User: The target is a phospholipase D from Bacillaceae: MELLTAAGFTLIAGAVSYVAYRKYQAISEKSTDYIFSRSNRSPKEELLQIINETNHTLDVAVFILTEEDFVTHICKASKRGVHVRVLTDDNQVKTLSKQTANVHRLLHCGVPIKVNNHEGIMHLKMMIADQKVITAGSYNFTYSAEHRNDELIVIMRDRKMAQEWTKVFNAKWKDSRNYKSYHLLPGKKYA

The starting design is a 64-residue minibinder: DDLIGHDLNDMMINLNIQIHDARQAAKPSGDPDGDPTVKALRRKLKAVMQIEADYLKMKAALAQ

Predicted structure:
Amino acid sequence: MELLTAAGFTLIAGAVSYVAYRKYQAISEKSTDYIFSRSNRSPKEELLQIINETNHTLDVAVFILTEEDFVTHICKASKRGVHVRVLTDDNQVKTLSKQTANVHRLLHCGVPIKVNNHEGIMHLKMMIADQKVITAGSYNFTYSAEHRNDELIVIMRDRKMAQEWTKVFNAKWKDSRNYKSYHLLPGKKYA
Amino acid sequence: DDLIGHDLNDMMINLNIQIHDARQAAKPSGDPDGDPTVKALRRKLKAVMQIEADYLKMKAALAQ
């Protein structure tokens, strides 16, 4: 009777330790994946899936945003209660009618937009999801990035790095000298 | 499927990059926006923007 009771406590303690270990391992696990365009994998599908899985925060810095599917999925994230921030390039918003329209759609979904206010270009192509998933690479949110160009995205699941990159994004977002809020012009219609 | 729209978009993107590069090259003059190459590129960009506006009007009319 005592031996069976001691064995029972040992098995329960071992199972609890194993579950705690697996939970810790899952929380701290890092991974890196990559997708080249013009291959049997779709960078667009992977980027949209990351947006769809986002539960809390989504930071987007992208040079060109003319592909409507990204806007649709970002708007859905905002409607789910995800806190979304989008940083993009001022000159592209002013000159690309599709980007103007897409930025206006995001504003109507409650997504704040900032653009650079400096002499350079805002040339990033990155997302930070839930402060734990990062995407970066050459892929603009465009038809040609998916269907014509050679592009690369890298996906890093790394909470420490994502938190560090979030600090960089926050610094840009709070820098009102070099980045400004984009607002709808009163009384104008955008097509 | 909208290959014309995508081609026009790519043309404008490329012109914006060329304008940026031309402005950087013209900075020693003190007036990069007054540079003849920058001005010529902006005229081309404006022309492509007008073509896109007309194309979008045509698409909207055909969709009715």

How does it sit on the target?

Advisor: Every structure and binding outcome here is a prediction, with no measured affinity behind it. Helix 1 supplies most of the interface. Binder L3 and H6 rest on target Y143, D7 and D10 pair with target R148, and D10 also hydrogen-bonds to target S144. Midway along, binder M12 and I13 cover target L96, followed by N16 in a polar patch and H20 against target G120 and I121.

User: With that as the template, what does K46E/E52D do? On helix 2, K46 has no lasting target contact, and E52 hydrogen-bonds to target S97.

Advisor: Predicted binding is about the same, so the template stays. The shorter D52 still reaches S97, and E46 has no steady partner. Elsewhere, binder N9 loses contact with target T66.

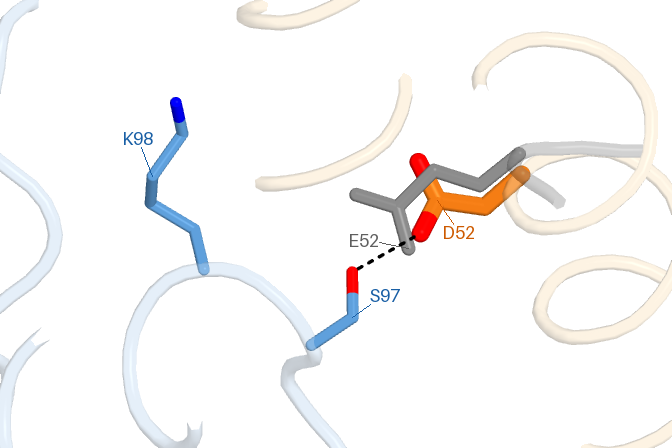
E52D beside target S97 and K98, with the old side chain gray, the new one orange and target residues blue. Only one of the repeated predictions is pictured each time, with dashes for its possible hydrogen bonds; the text goes by what most predictions agree on, which may be fewer bonds.

User: What about L3W/N16F? L3 leans on target Y143, and N16 hydrogen-bonds to target N91, Q92 and T95.

Advisor: This is a far poorer predicted binder, with no reliable placement. Phenylalanine cannot replace the amide's hydrogen bonds and may crowd the patch, though the bulky tryptophan could also be responsible.

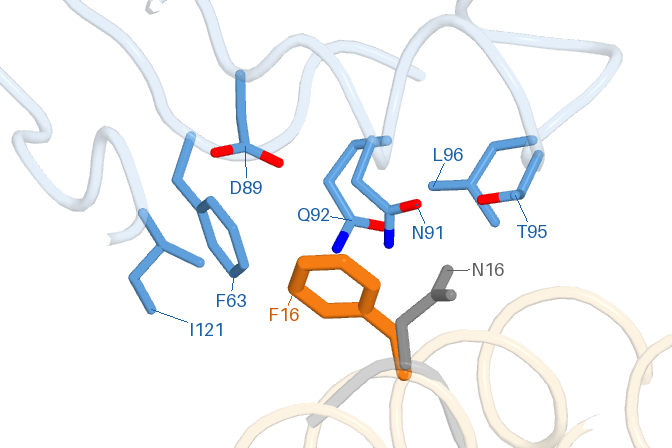
N16F laid onto the earlier design's pose, near target N91, Q92 and T95.

User: N9 lies against target T66 and hydrogen-bonds to it. How does N9Q fare?

Advisor: The mutation is predicted to be harmless, but is not kept. Q9 only grazes target T66, L96 and K98, while binder K27 gains a salt bridge to target E119, perhaps offsetting the lost bond.

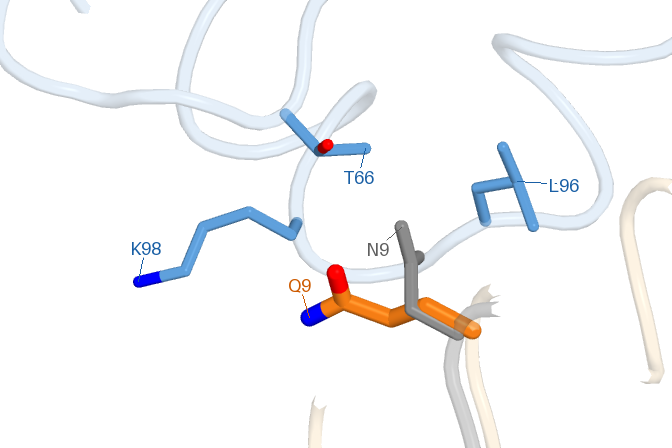
N9Q with target T66, L96 and K98.

User: And H6F, where histidine rests on target Y143?

Advisor: It underperforms in silico, and its position is uncertain. An aromatic ring alone seems insufficient, so histidine's polarity or smaller size may matter.

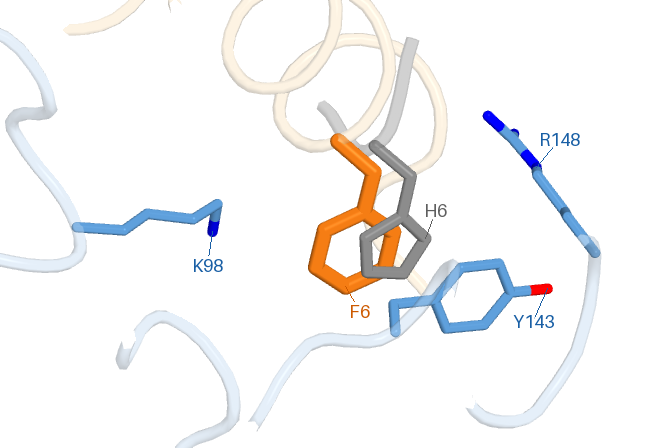
H6F with target K98, Y143 and R148.

User: R23 on helix 1 forms a salt bridge with target E119, and M49 on helix 2 brushes target T95. What comes of R23V/M49N?

Advisor: The variant is less likely to bind, by the model, and has no dependable pose. Valine gives up the charge and asparagine a hydrophobic surface, and either loss could be the cause.

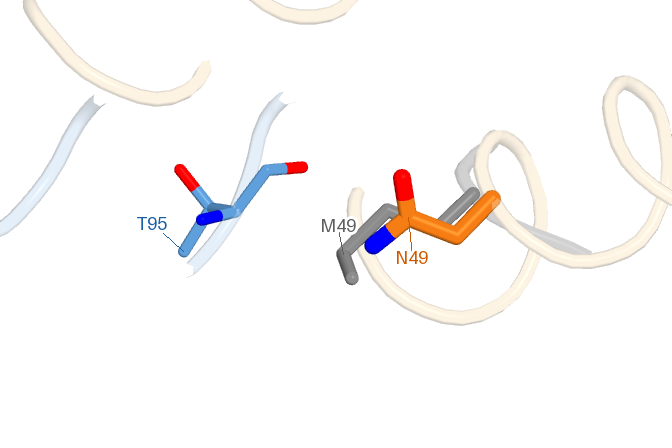
M49N beside target T95.

User: What does D1P do? D1, in the N-terminal loop, just skims target Y143.

Advisor: The prediction hardly moves, and the template stays. P1 makes no lasting contact, suggesting that the aspartate contributes little.

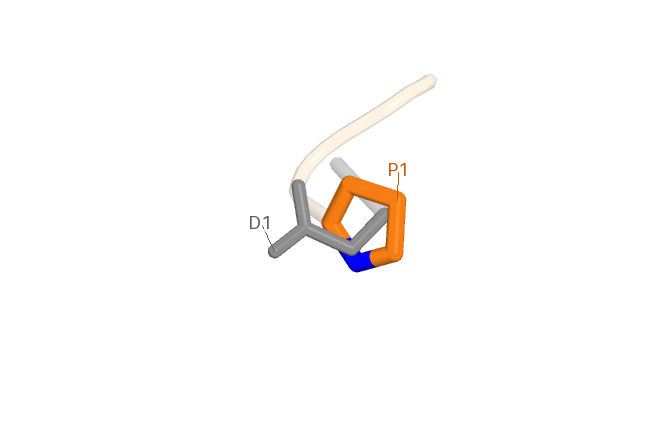
D1P, with no target residue near enough to draw.

User: How about I13V/Q24M on helix 1? I13 sits against target I64 and L96, and Q24 grazes target E119.

Advisor: It comes out level in silico and is not carried forward. V13 keeps both hydrophobic partners, while M24 has no steady contact. Binder K27 replaces R23 in pairing with E119, and binder N16 loses its packing against target Q92. Isoleucine's extra carbon appears dispensable.

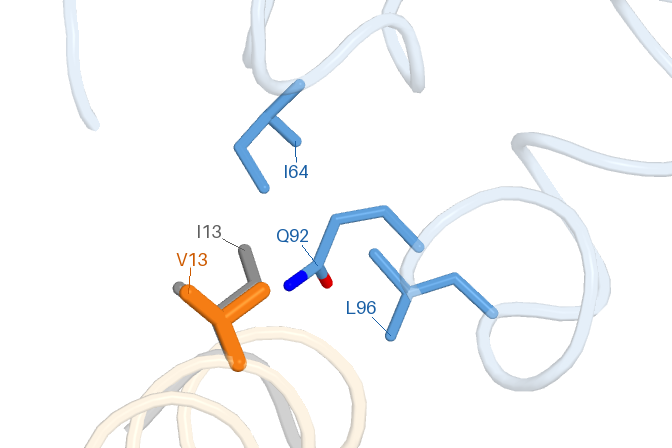
I13V with target I64, Q92 and L96.

User: What happens with H6D, again at the histidine against target Y143?

Advisor: It is predicted to be very harmful, leaving no trustworthy pose. Aspartate removes the ring and adds a charge to an already acidic stretch of the binder. Together with H6F, this suggests the site prefers a compact, polar ring.

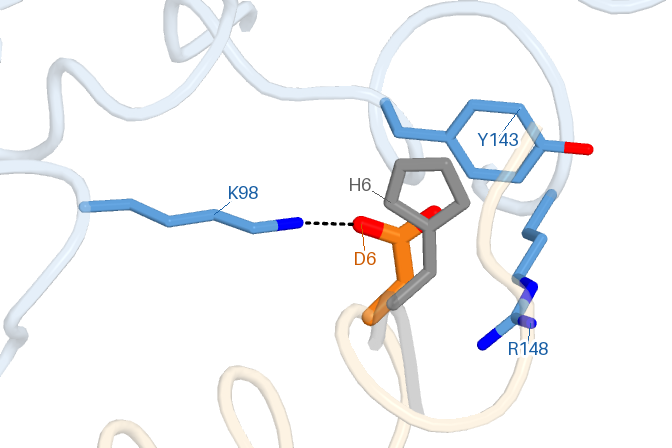
H6D with target K98, Y143 and R148.

User: And D1P/D7G? D1 skims target Y143, and D7 forms a salt bridge with target R148.

Advisor: The result is a poorer predicted binder that cannot be placed reliably. Since D1P alone is neutral, D7G is the likely cause: glycine removes the charge and tends to destabilize helices.

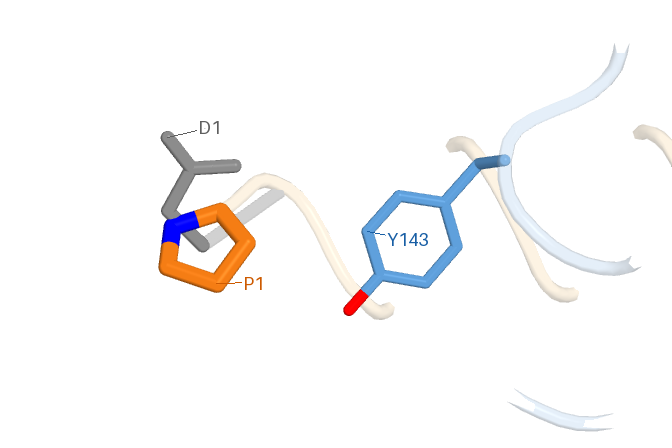
D1P beside target Y143.

User: L3 contacts target Y143, and E52 bonds to target S97. How does L3E/E52D compare?

Advisor: It roughly ties with the template in silico, so neither mutation is kept. E3 hydrogen-bonds to Y143 and pairs with target R148, while D52 holds S97. Polar contacts can apparently stand in for leucine's packing.

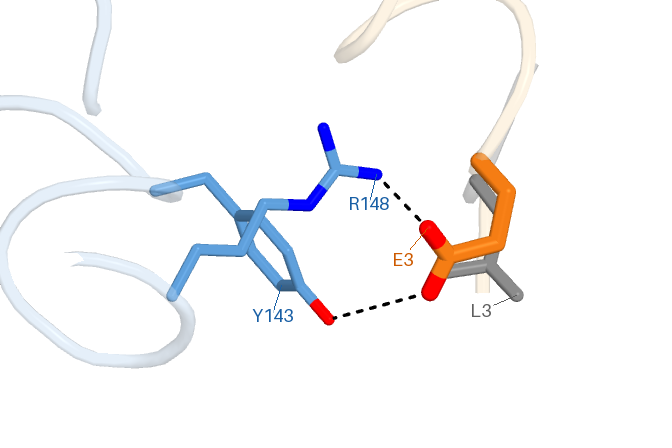
L3E with target Y143 and R148.

User: What of D1Y/M49N? The old residues lightly touch target Y143 and T95, respectively.

Advisor: By the model, binding is far less likely, and the pose is unresolved. Such faint contacts don't explain the drop. M49N appears in both this setback and R23V/M49N, which makes it suspect, but it is not isolated.

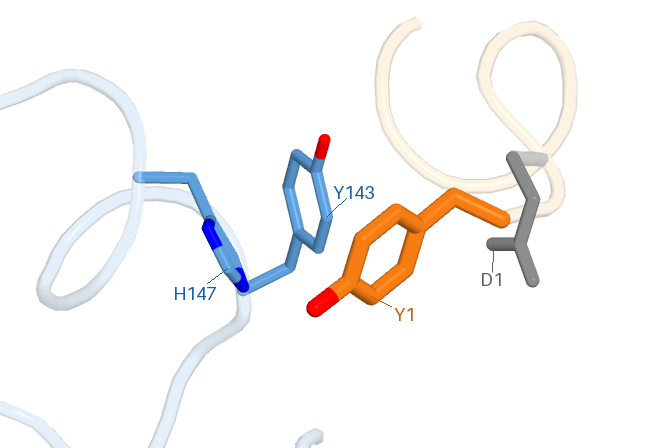
D1Y with target Y143 and H147.

User: What does I13A do, where isoleucine meets target I64 and L96?

Advisor: The modelled interface improves greatly, and this becomes the template. A13 retains both partners. Binder D2 gains a salt bridge to target K98, binder H6 settles against that lysine, and binder N9 shifts from target T66 to L96, although binder D10 loses its pairing with target R148. Alanine may let the helix seat more favorably, in a way the branched isoleucine and valine do not.

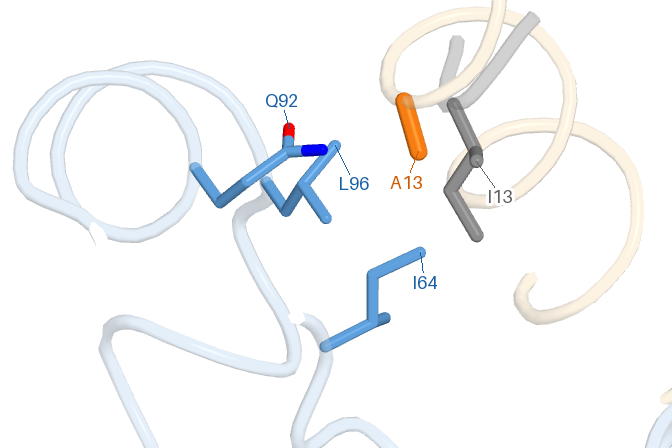
I13A with target I64, Q92 and L96.

User: Loop residue D2 now pairs with target K98. What about D2S?

Advisor: It underperforms the new template by a wide margin in silico. S2 has no steady contact, which suggests the salt bridge anchors this end of the binder.

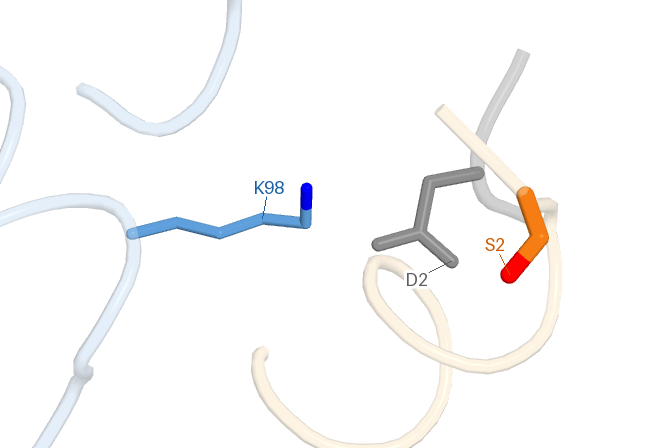
D2S beside target K98.

User: M12 lies against target T95 and L96. How does M12L fare?

Advisor: The modelled interface deteriorates sharply. L12 keeps only L96. Binder D2 and H6 lose target K98, and binder N9 stops packing against L96, although binder D10 regains target R148. This reverses much of the shift seen with I13A, perhaps because branched leucine fits less readily than flexible methionine.

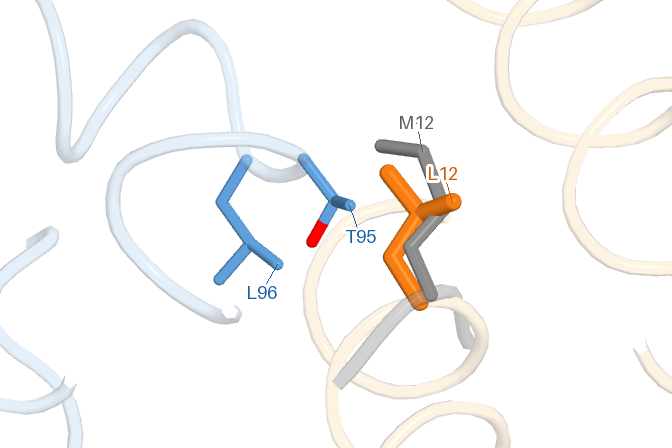
M12L with target T95 and L96.

User: And N9Q/E52D? N9 now touches target L96 and K98 and hydrogen-bonds to the backbone of target S97 and K98, while E52 bonds to S97.

Advisor: This is a better predicted binder, and both mutations join the template. Q9 keeps those contacts, reaches target T66 and adds a hydrogen bond to S97. D52 still holds S97, though binder K59 comes near the like-charged target K98. Glutamine's reach may pay off only once A13 is present, but this trial cannot separate the two mutations.

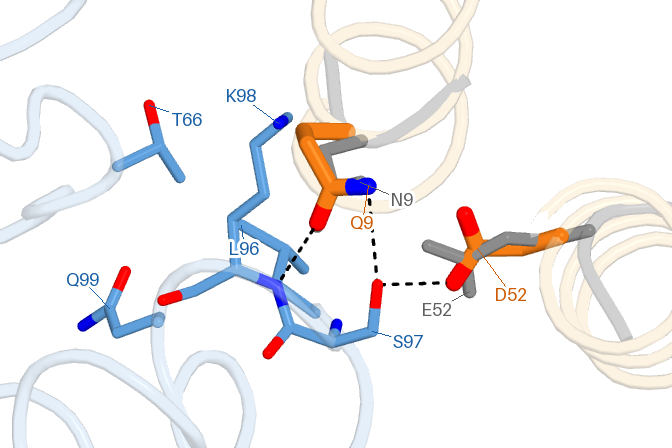
N9Q/E52D with target T66, L96, S97, K98 and Q99.

User: What follows from L3R/L45F? L3 rests on target Y143, and L45 on helix 2 brushes target T95.

Advisor: The pair is predicted to be strongly harmful. R3 still lies against Y143, and F45 now presses on T95, while binder M49 loses the packing it has there in the template. Phenylalanine may displace the methionine, or arginine may be repelled by target R148.

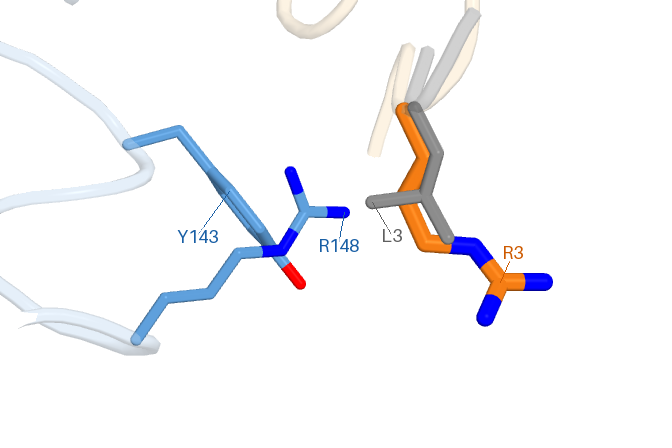
L3R with target Y143 and R148.

User: Which design is best overall?

Advisor: N9Q/I13A/E52D is a far better predicted binder than the start, with a confidently modelled interface: DDLIGHDLQDMMANLNIQIHDARQAAKPSGDPDGDPTVKALRRKLKAVMQIDADYLKMKAALAQ

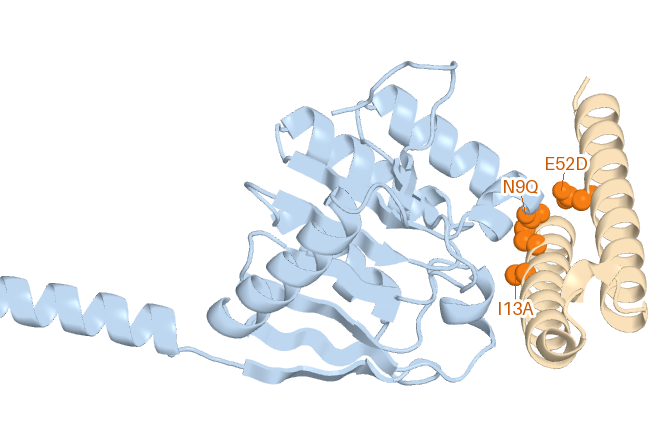
The final complex, with the target pale blue, the binder pale orange and the side chains changed by N9Q/I13A/E52D as orange spheres.

User: What does this target want from a binder?

Advisor: The predictions favor a helix with small A13 against target I64 and L96, and flexible M12 beside it. Around target S97 and K98, they favor acidic D2, along with Q9 and D52 as hydrogen-bonding partners. Target Y143 suits the polar ring of binder H6, and target R148 the acid of binder D7. Farther along, the best design has polar N16 bonding to target Q92 and T95, hydrophobic I17 on target F63, H20 on target G120 and I121, and basic K27 by target E119.

They disfavor serine at binder position 2, phenylalanine or aspartate at 6, leucine at 12 and probably glycine at 7. L3W/N16F, L3R/L45F and both pairs containing M49N are also best avoided, though the predictions count against these only as combinations.